Changing a nanobody against a YceI family protein

The target is a YceI family protein from Bacteroidota: MKSKSGWLTTLLLIAATSLVLAQQNVGGGQAKKWIISKNSSLSVNGTTNVNKFSCAVPNYDQVDTLTLSKSKTDNGIILSGSVTLSINAFDCHNSGMTSQLRKTLNEKQFPVLRIKFLSLNKMPVLNAKAEAITGLVEIKIAGVSKRFEVNYQITQTDQKNIRLLGSRYVNFSDFNLVPPSKLGGMIKARDQLSVDFQLNMTVMN

The starting nanobody, numbered sequentially like the target and not by an antibody scheme: QVQLQESGGGLVQPGGSLRLSCAASGTDYVPFMLGWYRQAPGKERELVASITRGGRTKYAESVEGRFTISRDNVKNTLYLQMNSLKPEDTAMYYCRDDDEDSWGQGTQVTVSS

This is the structural model for those sequences.
């Protein structure tokens, strides 16, 4: 693994040129940019055979943007950007459960969770009435990337502020993970998880 | 994706200091999480320190108080200031982009008299 850095250098150069070309392809008309505010959050919610659990990152500790545009080549609706979180920022409000989450997600080897936005199914209208829309994302957990359709609720709450709520069920097994268990299997998490996020964003003009 | 180039390793006496650097290239990309890892002879590779784009840090217990991780997001460069070096700090030190699981080639740090 370590001795392959030279090959990755070659691939990185190819990827860099691809990114430049992709930027050239973004964009019929006006791209809209939204800055993600620190009061944005994400939670992972699940169940065991005996209880429920909720683990959250209550604040977003960096400045990232989402970009909404229309593809010049096929008129598709592009939502691009990423929400990236450190696994050790999750708090399950119980130290044992928080430790178990980190172990189950293999935080030691893969400390980052990423949601990469790809597209929307239609151009959002953006007004005070919440609008249901779907879109494609790529979720990376524990080194495994998989694409999902996410249900969004999008509201422009005033001239400068947009709220995007996203929700999707995923499975531990989608990421080649085994749901955790305790007490010799007497307490077992179900495979299904709900990933829920709230992005509070400011419009860039 | 990102190319990582470490520098700053070498031979130093116990109690000495070194400053490691890692240049990350890929002009439109600023990694969310960067880390320094090390592997000593006969040991598994271990995390030394990590830092997010927003400046949140984490340190291995064995280096806390002696090492300082930092980054410059404009230059896209990661640093490790290593003070009060001990023989057990001898290892190959690697820069990692934790987002993409990309590794540099490593720089050797040797602490001996």
């Amino acid at each position: 693994m370590k001795s392959k850095s030279g090959w990755l250098t070659t691939l990185l150069l190819i990827a860099a040129t691809s990114l430049v070309l992709a930027q050239q392809n973004v964009g019929g008309g006006q791209a809209k940019k939204w800055i993600i505010s620190k009061n944005s959050s994400l939670s992972v919610n699940g169940t065991t055979n005996v209880n429920k659990f909720s683990c959250a990152v209550p604040n977003y500790d960096q400045v990232d943007t989402l970009t909404l545009s229309k593809s010049k080549t096929d008129n598709g609706i592009i939502l691009s950007g990423s929400v990236t979180l450190s696994i050790n920022a999750f708090d399950c409000h119980n130290s044992g459960m928080t430790s178990q989450l980190r172990k189950t997600l293999n935080e030691k080897q893969f400390p980052v969770l990423r949601i990469k936005f790809l597209s929307l199914n239609k151009m959002p209208v953006l007004n005070a009435k919440a609008e249901a829309i779907t879109g494609l994302v790529e979720i990376k957990i524990a080194g495994v990337s998989k694409r999902f359709e996410v249900n969004y609720q999008i509201t422009q709450t005033d001239q400068k502020n947009i709220r995007l709520l996203g929700s999707r069920y995923v499975n531990f097994s989608d990421f080649n993970l085994v749901p955790p268990s305790k007490l010799g299997g007497m307490i077992k998490a179900r495979d299904q998880l709900s990933v829920d996020f709230q992005l509070n964003m400011t419009v860039m003009n | 994706q990102v190319q990582l180039q470490e520098s700053g390793g070498g031979l130093v006496q116990p109690g000495g200091s070194l400053r490691l650097s890692c240049a990350a290239s890929g002009t439109d990309y600023v990694p969310f999480m960067l880390g320094w890892y090390r592997q000593a002879p006969g040991k598994e590779r271990e995390l030394v320190a990590s830092i997010t784009r927003g400046g949140r840090t984490k340190y291995a217990e064995s280096v806390e108080g002696r090492f300082t991780i930092s980054r410059d997001n404009v230059k896209n460069t990661l640093y490790l200031q290593m003070n009060s070096l001990k023989p057990e700090d001898t290892a190959m030190y690697y820069c990692r982009d934790d987002d993409e699981d990309s590794w540099g080639q490593g720089t050797q740090v040797t602490v001996s008299s």

All structures and outcomes here are computed predictions, and none has been tested by experiment.

What happens if the first round changes the binder's arginine 53, in CDR2, to leucine? The modelled interface deteriorates sharply. Arg53 forms a salt bridge with target Asp64, whereas the leucine variant cannot be placed reliably. Leucine has neither the charge nor the reach to pair with that carboxylate, which probably explains the loss. The starting design remains the running best.

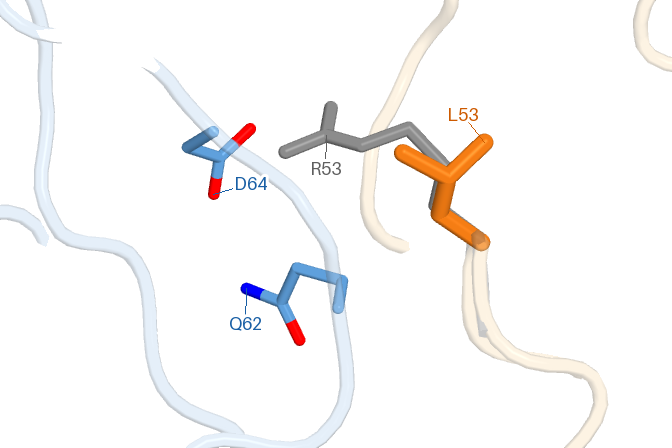
Arginine 53 to leucine, laid onto the earlier design's pose near Gln62 and Asp64, with the old side chain gray, the new one orange and target residues blue. In every panel, a dashed line is a polar contact in that particular model; the text counts only contacts that most of the models share.

What about aspartate 101 to tyrosine, in CDR3? This is predicted to be beneficial. The aspartate only grazes target Phe110, while the tyrosine rests against Phe110, Lys140 and Gly143 and hydrogen bonds to the Gly143 backbone. The binder's Glu100 also gains a salt bridge with target Lys140. A ring with a polar tip seems to suit this mix of greasy surface and exposed backbone. Tyr101 joins the running best.

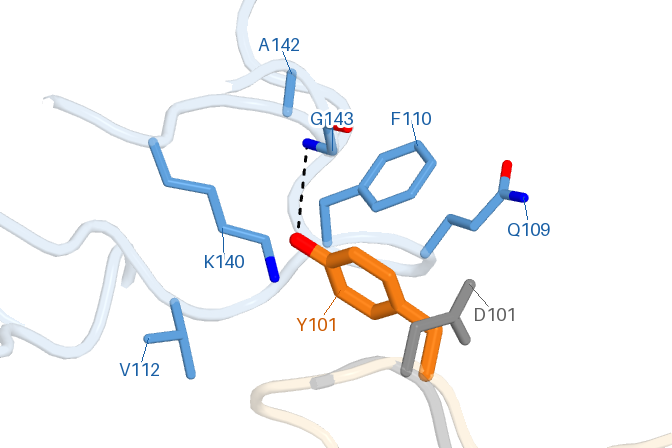
Aspartate 101 to tyrosine, with target Phe110, Lys140 and Gly143.

How does phenylalanine 32 to tyrosine, in CDR1, fare? It is predicted to be neutral. Both rings lie against target Gln62, Thr84, Leu85, Ser86 and Val112. Tyrosine adds hydrogen bonds to Asp61 and the Ser86 backbone, but these may only repay the cost of taking polar groups out of water. Phe32 stays.

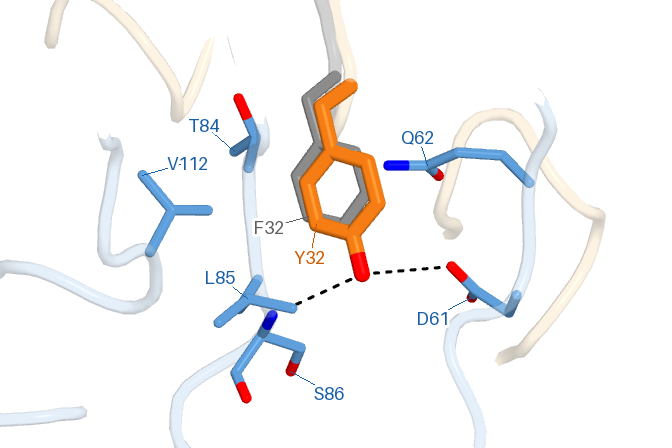
Phenylalanine 32 to tyrosine, with target Asp61, Thr84, Ser86 and Val112.

Suppose glycine 54, in CDR2, goes to leucine? The change is computed to be strongly unfavorable. Gly54 just brushes target Asp61 and Gln62, and with leucine the complex has no dependable arrangement. A bulky side chain may crowd that polar loop, or CDR2 may need a backbone shape that glycine adopts easily. The glycine is kept.

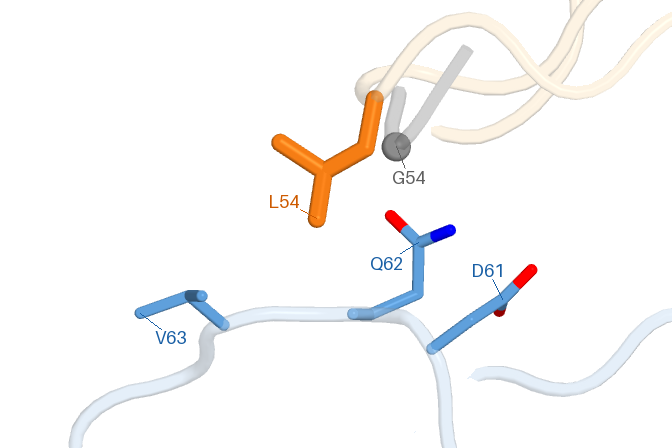
Glycine 54 to leucine, beside target Asp61, Gln62 and Val63.

What does phenylalanine 32 to methionine do? The modelled interface deteriorates greatly. Methionine keeps the ring's contacts with target Gln62, Thr84, Leu85 and Ser86 but misses Val112. In CDR3, the binder's Asp99 and Tyr101 lose their hydrogen bonds to target Lys140 and Gly143. A flexible chain, although hydrophobic, appears to seat the binder less well than a flat ring, so Phe32 remains.

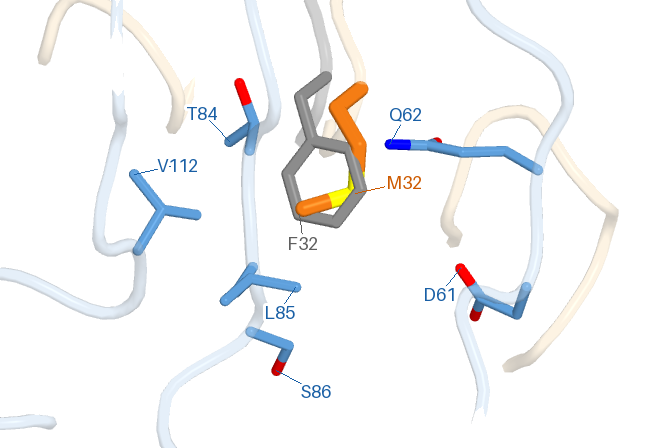
Phenylalanine 32 to methionine, with target Gln62, Thr84, Leu85 and Val112.

And phenylalanine 32 to glutamine? This is predicted to be highly deleterious, and it is dropped. The ring's fit across the target's strands gives way to an uncertain placement of the whole binder. A polar, flexible amide is presumably a poor replacement for a broad face lying against Leu85 and Val112.

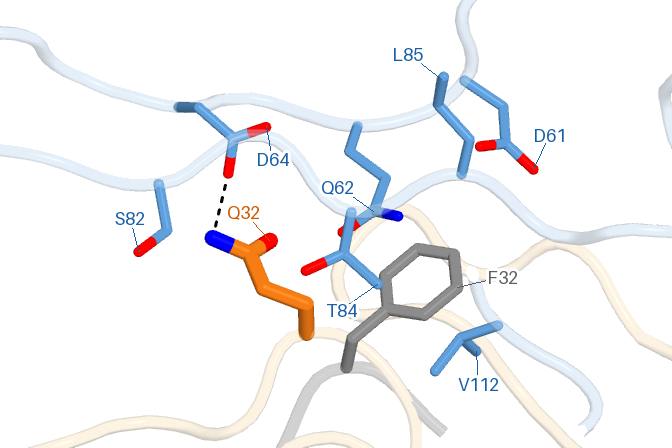
Phenylalanine 32 to glutamine, with target Gln62, Thr84, Leu85 and Val112.

Back in CDR3, what follows from glutamate 100 to tryptophan? The modelled interface deteriorates severely. Glu100 pairs with the positive charges of target Arg114 and Lys140, while the tryptophan variant yields no trustworthy complex. A large neutral ring cannot form those salt bridges and may not fit the space. Glu100 is retained.

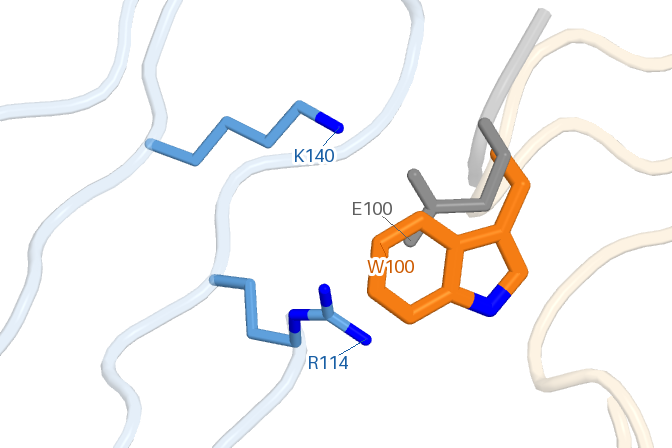
Glutamate 100 to tryptophan, near target Arg114 and Lys140.

How about lysine 58 to arginine, in CDR2? The predicted effect is neutral. Either side chain forms a salt bridge with Glu107 on a target helix, which suggests that a long, positively charged residue of either shape will serve. The running best keeps Lys58.

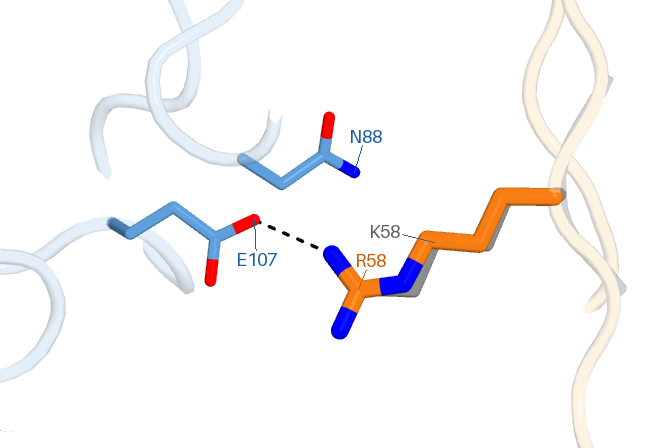
Lysine 58 to arginine, with target Asn88 and Glu107.

Where does phenylalanine 32 to isoleucine lead? It is computed to be very unfavorable and is set aside. Phenylalanine spans the target surface from Gln62 to Val112, but with isoleucine the binder's position becomes unreliable. Isoleucine is greasy too, yet short and branched, so shape seems to matter here as well as hydrophobicity.

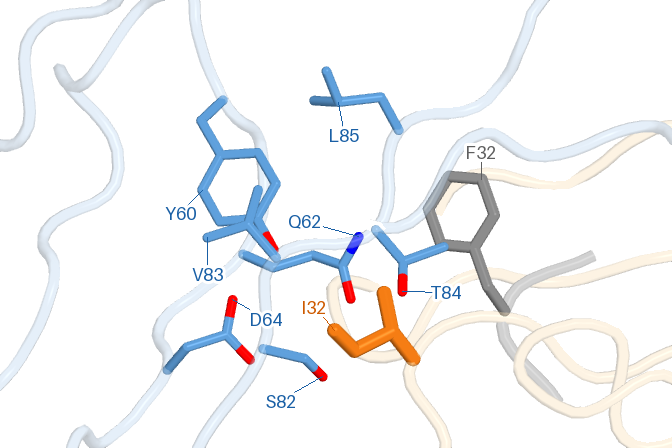
Phenylalanine 32 to isoleucine, with target Gln62, Thr84 and Leu85.

What if aspartate 99, in CDR3, becomes serine? The change is predicted to be deleterious. Asp99 makes a backbone hydrogen bond with target Lys140, whereas serine only skims Val112 and Lys140. The binder's Tyr101 gains contact with target Pro111 but loses Gly143, hydrogen bond included. Since serine has the same backbone groups, the loop has probably shifted, perhaps for want of a negative charge beside this basic patch. Serine is not adopted.

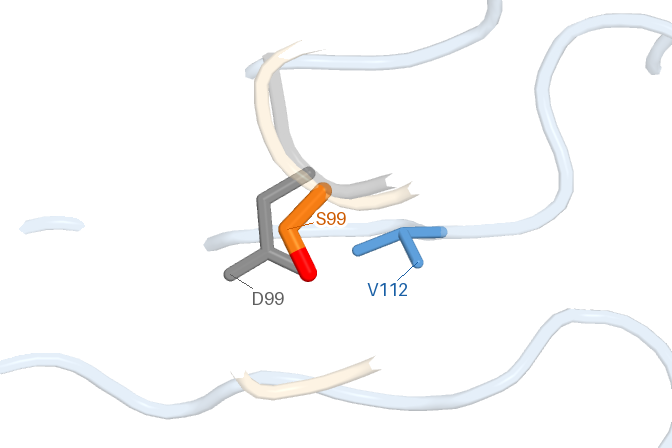
Aspartate 99 to serine, beside target Val112.

What comes of arginine 96 to serine, also in CDR3? The modelled interface deteriorates drastically. Arg96 hydrogen bonds to the backbone of target Gln109, and without it no convincing complex emerges. Serine can donate a hydrogen bond but is likely too short to reach. Arg96 stays.

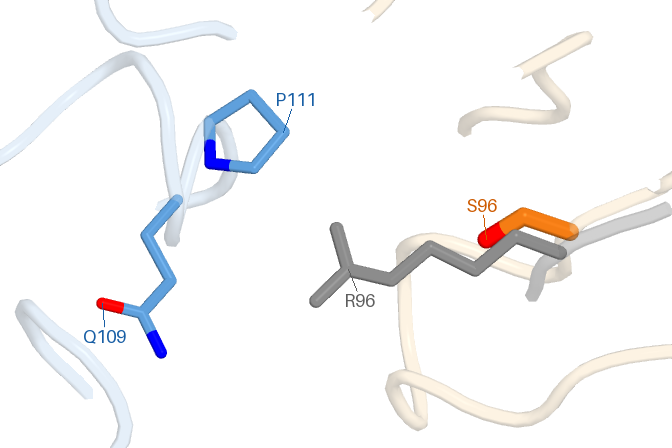
Arginine 96 to serine, with target Gln109 and Pro111.

And if aspartate 99 goes to glutamate? This is computed to be favorable. Glu99 keeps the backbone hydrogen bond with target Lys140 and adds a salt bridge with Arg114. The binder's Tyr101 now touches target Pro111 and moves its hydrogen bond from the backbone of Gly143 to that of Val112. One extra methylene apparently brings the charge within reach of the arginine, which fits the poorer showing of short, neutral serine. Glu99 is carried into the running best.

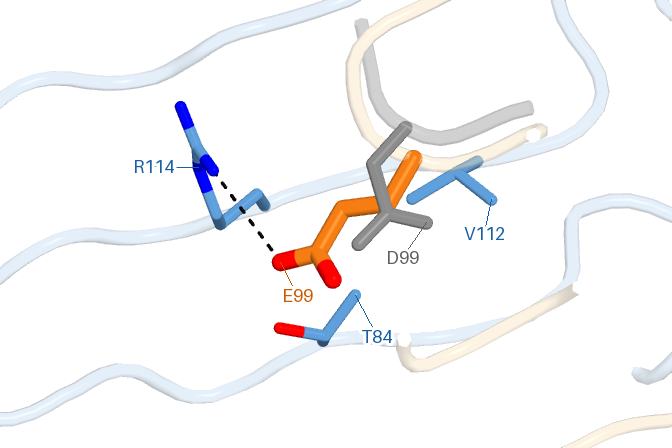
Aspartate 99 to glutamate, with target Thr84, Val112 and Arg114.

With Glu99 in place, how does phenylalanine 32 to tyrosine behave? Again the prediction is neutral. Tyrosine keeps the ring's contacts with target Gln62, Thr84, Leu85 and Val112, adds Ser86, and hydrogen bonds to Asp61 and the Ser86 backbone. The binder's Thr52 also bonds to target Asp61. More hydrogen bonds evidently need not make a better design, and Phe32 is kept.

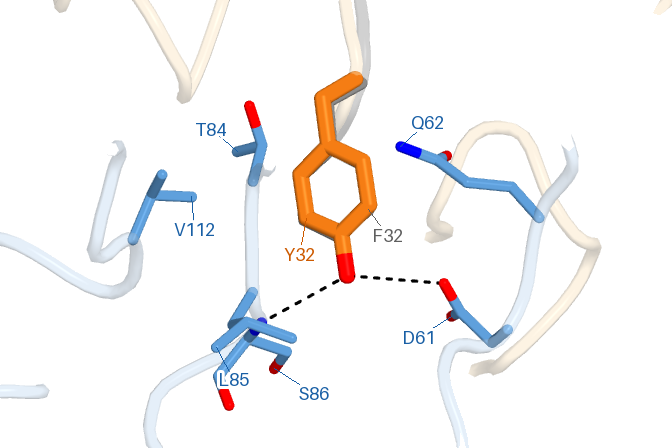
Phenylalanine 32 to tyrosine, with target Asp61, Gln62, Ser86 and Val112.

What of arginine 56 to glutamate, a charge reversal in CDR2? The modelled interface is essentially unchanged. Arg56 has only a glancing contact with target Asp61, and glutamate puts a like charge close to it. The contacts do not explain why this costs so little, though water may screen the repulsion. The running best retains Arg56.

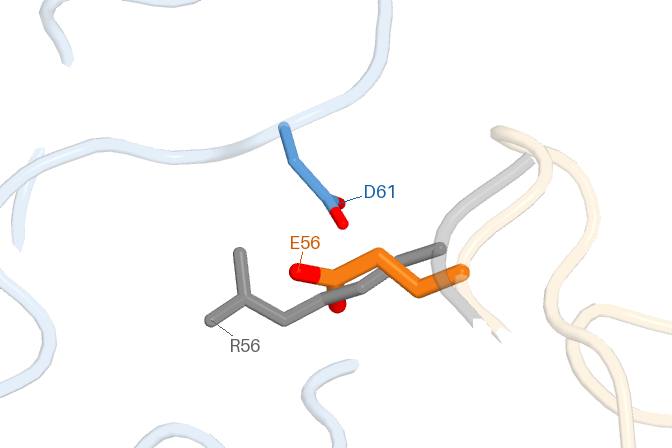
Arginine 56 to glutamate, near target Asp61.

How does the round with phenylalanine 32 to arginine turn out? The change is predicted to be strongly deleterious. Arginine touches target Gln62, Asp64 and Thr84, with a salt bridge to Asp64 and a backbone hydrogen bond to Gln62, but abandons Leu85 and Val112. The binder's Arg53 gains a hydrogen bond to the target's Val63 backbone and its Glu99 gains one to Thr84, yet Glu99 loses its salt bridge while still touching Arg114. The new polar contacts seem unable to make up for the ring, so Phe32 stays.

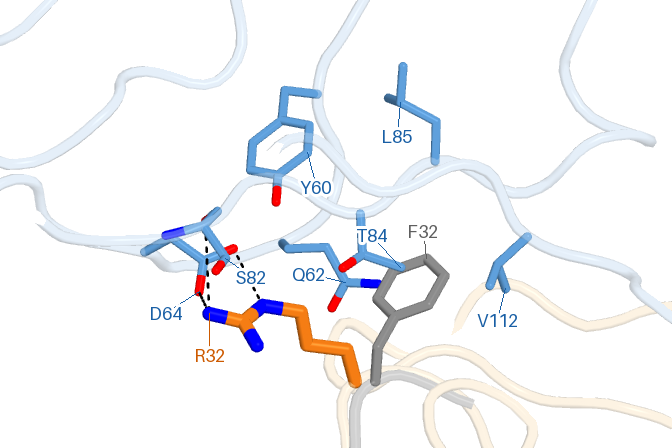
Phenylalanine 32 to arginine, with target Gln62, Asp64, Thr84 and Val112.

What happens with tyrosine 101 to phenylalanine, which removes just a hydroxyl? The modelled interface deteriorates. The ring still meets target Phe110 but loses Pro111 and the hydrogen bond to the Val112 backbone. The binder's Arg96 loses its bond to target Gln109, and its Glu99 and Glu100 lose theirs to Lys140. Binder Arg56 bonds to the target's Asn88 backbone but sits near the like charge of target Arg102. The hydroxyl plausibly holds CDR3 in position, and Tyr101 remains.

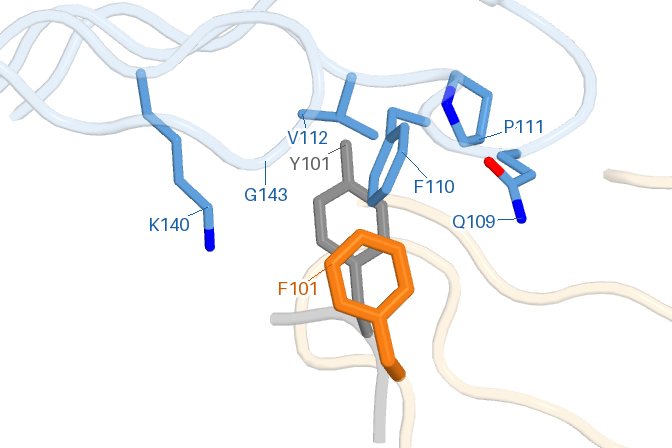
Tyrosine 101 to phenylalanine, with target Phe110, Pro111, Val112 and Lys140.

And aspartate 98 to asparagine, in CDR3? It is predicted to be beneficial. Both residues lie against target Pro111, and the only gain is added contact between the binder's Glu99 and target Arg114. That says little about the cause, but a neutral amide may sit more comfortably against proline and ease repulsion from the neighboring glutamates. Asn98 enters the running best.

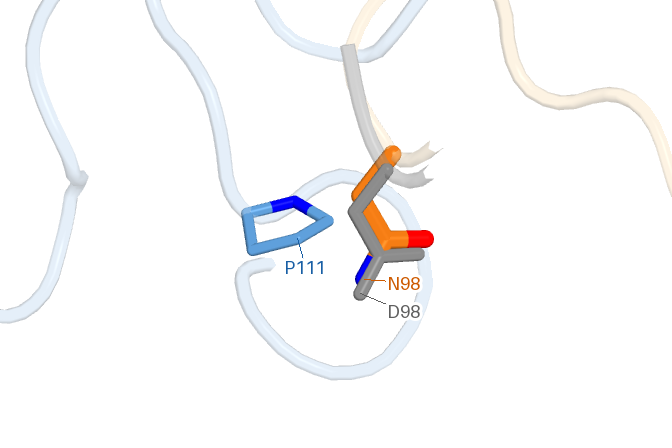
Aspartate 98 to asparagine, against target Pro111.

The best design overall therefore carries aspartate 98 to asparagine, aspartate 99 to glutamate and aspartate 101 to tyrosine. Its modelled interface is greatly improved over the start and is predicted with confidence.

Its sequence is: QVQLQESGGGLVQPGGSLRLSCAASGTDYVPFMLGWYRQAPGKERELVASITRGGRTKYAESVEGRFTISRDNVKNTLYLQMNSLKPEDTAMYYCRDNEEYSWGQGTQVTVSS

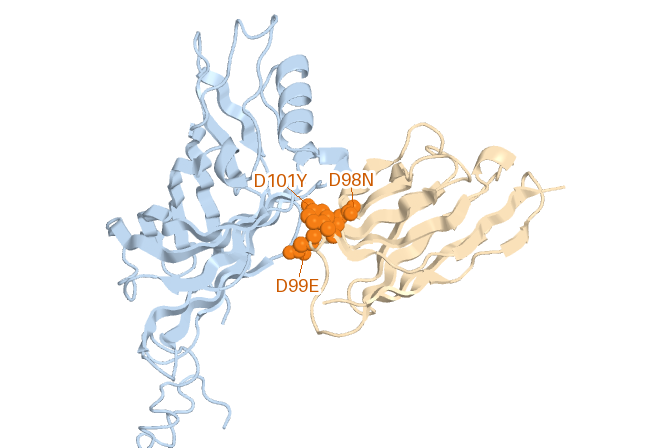
The whole final complex, target pale blue and binder pale orange, with the side chains that differ from the start as orange spheres.

What, then, does this target want from a binder? The predictions favor an aromatic ring at binder position 32, phenylalanine or tyrosine, lying across target Gln62, Thr84, Leu85 and Val112. In CDR3 they favor a neutral asparagine at 98 against target Pro111, glutamates at 99 and 100 facing target Arg114 and Lys140, and tyrosine at 101, whose ring meets target Phe110 while its hydroxyl is free to bond to backbone.

They also favor long, basic binder residues: Arg53 for target Asp64, lysine or arginine at 58 for target Glu107, and Arg96 for the target's Gln109 backbone. Binder position 56 tolerates either charge, although its arginine pairs with target Asp61 in the final model. The binder's Met33 rests against target Ser86, Pro111 and Val112 but is never varied. The changes to avoid, by these predictions, are a nonaromatic side chain at 32, bulk at Gly54, loss of the hydroxyl at 101, and uncharged replacements at 53, 96, 99 or 100.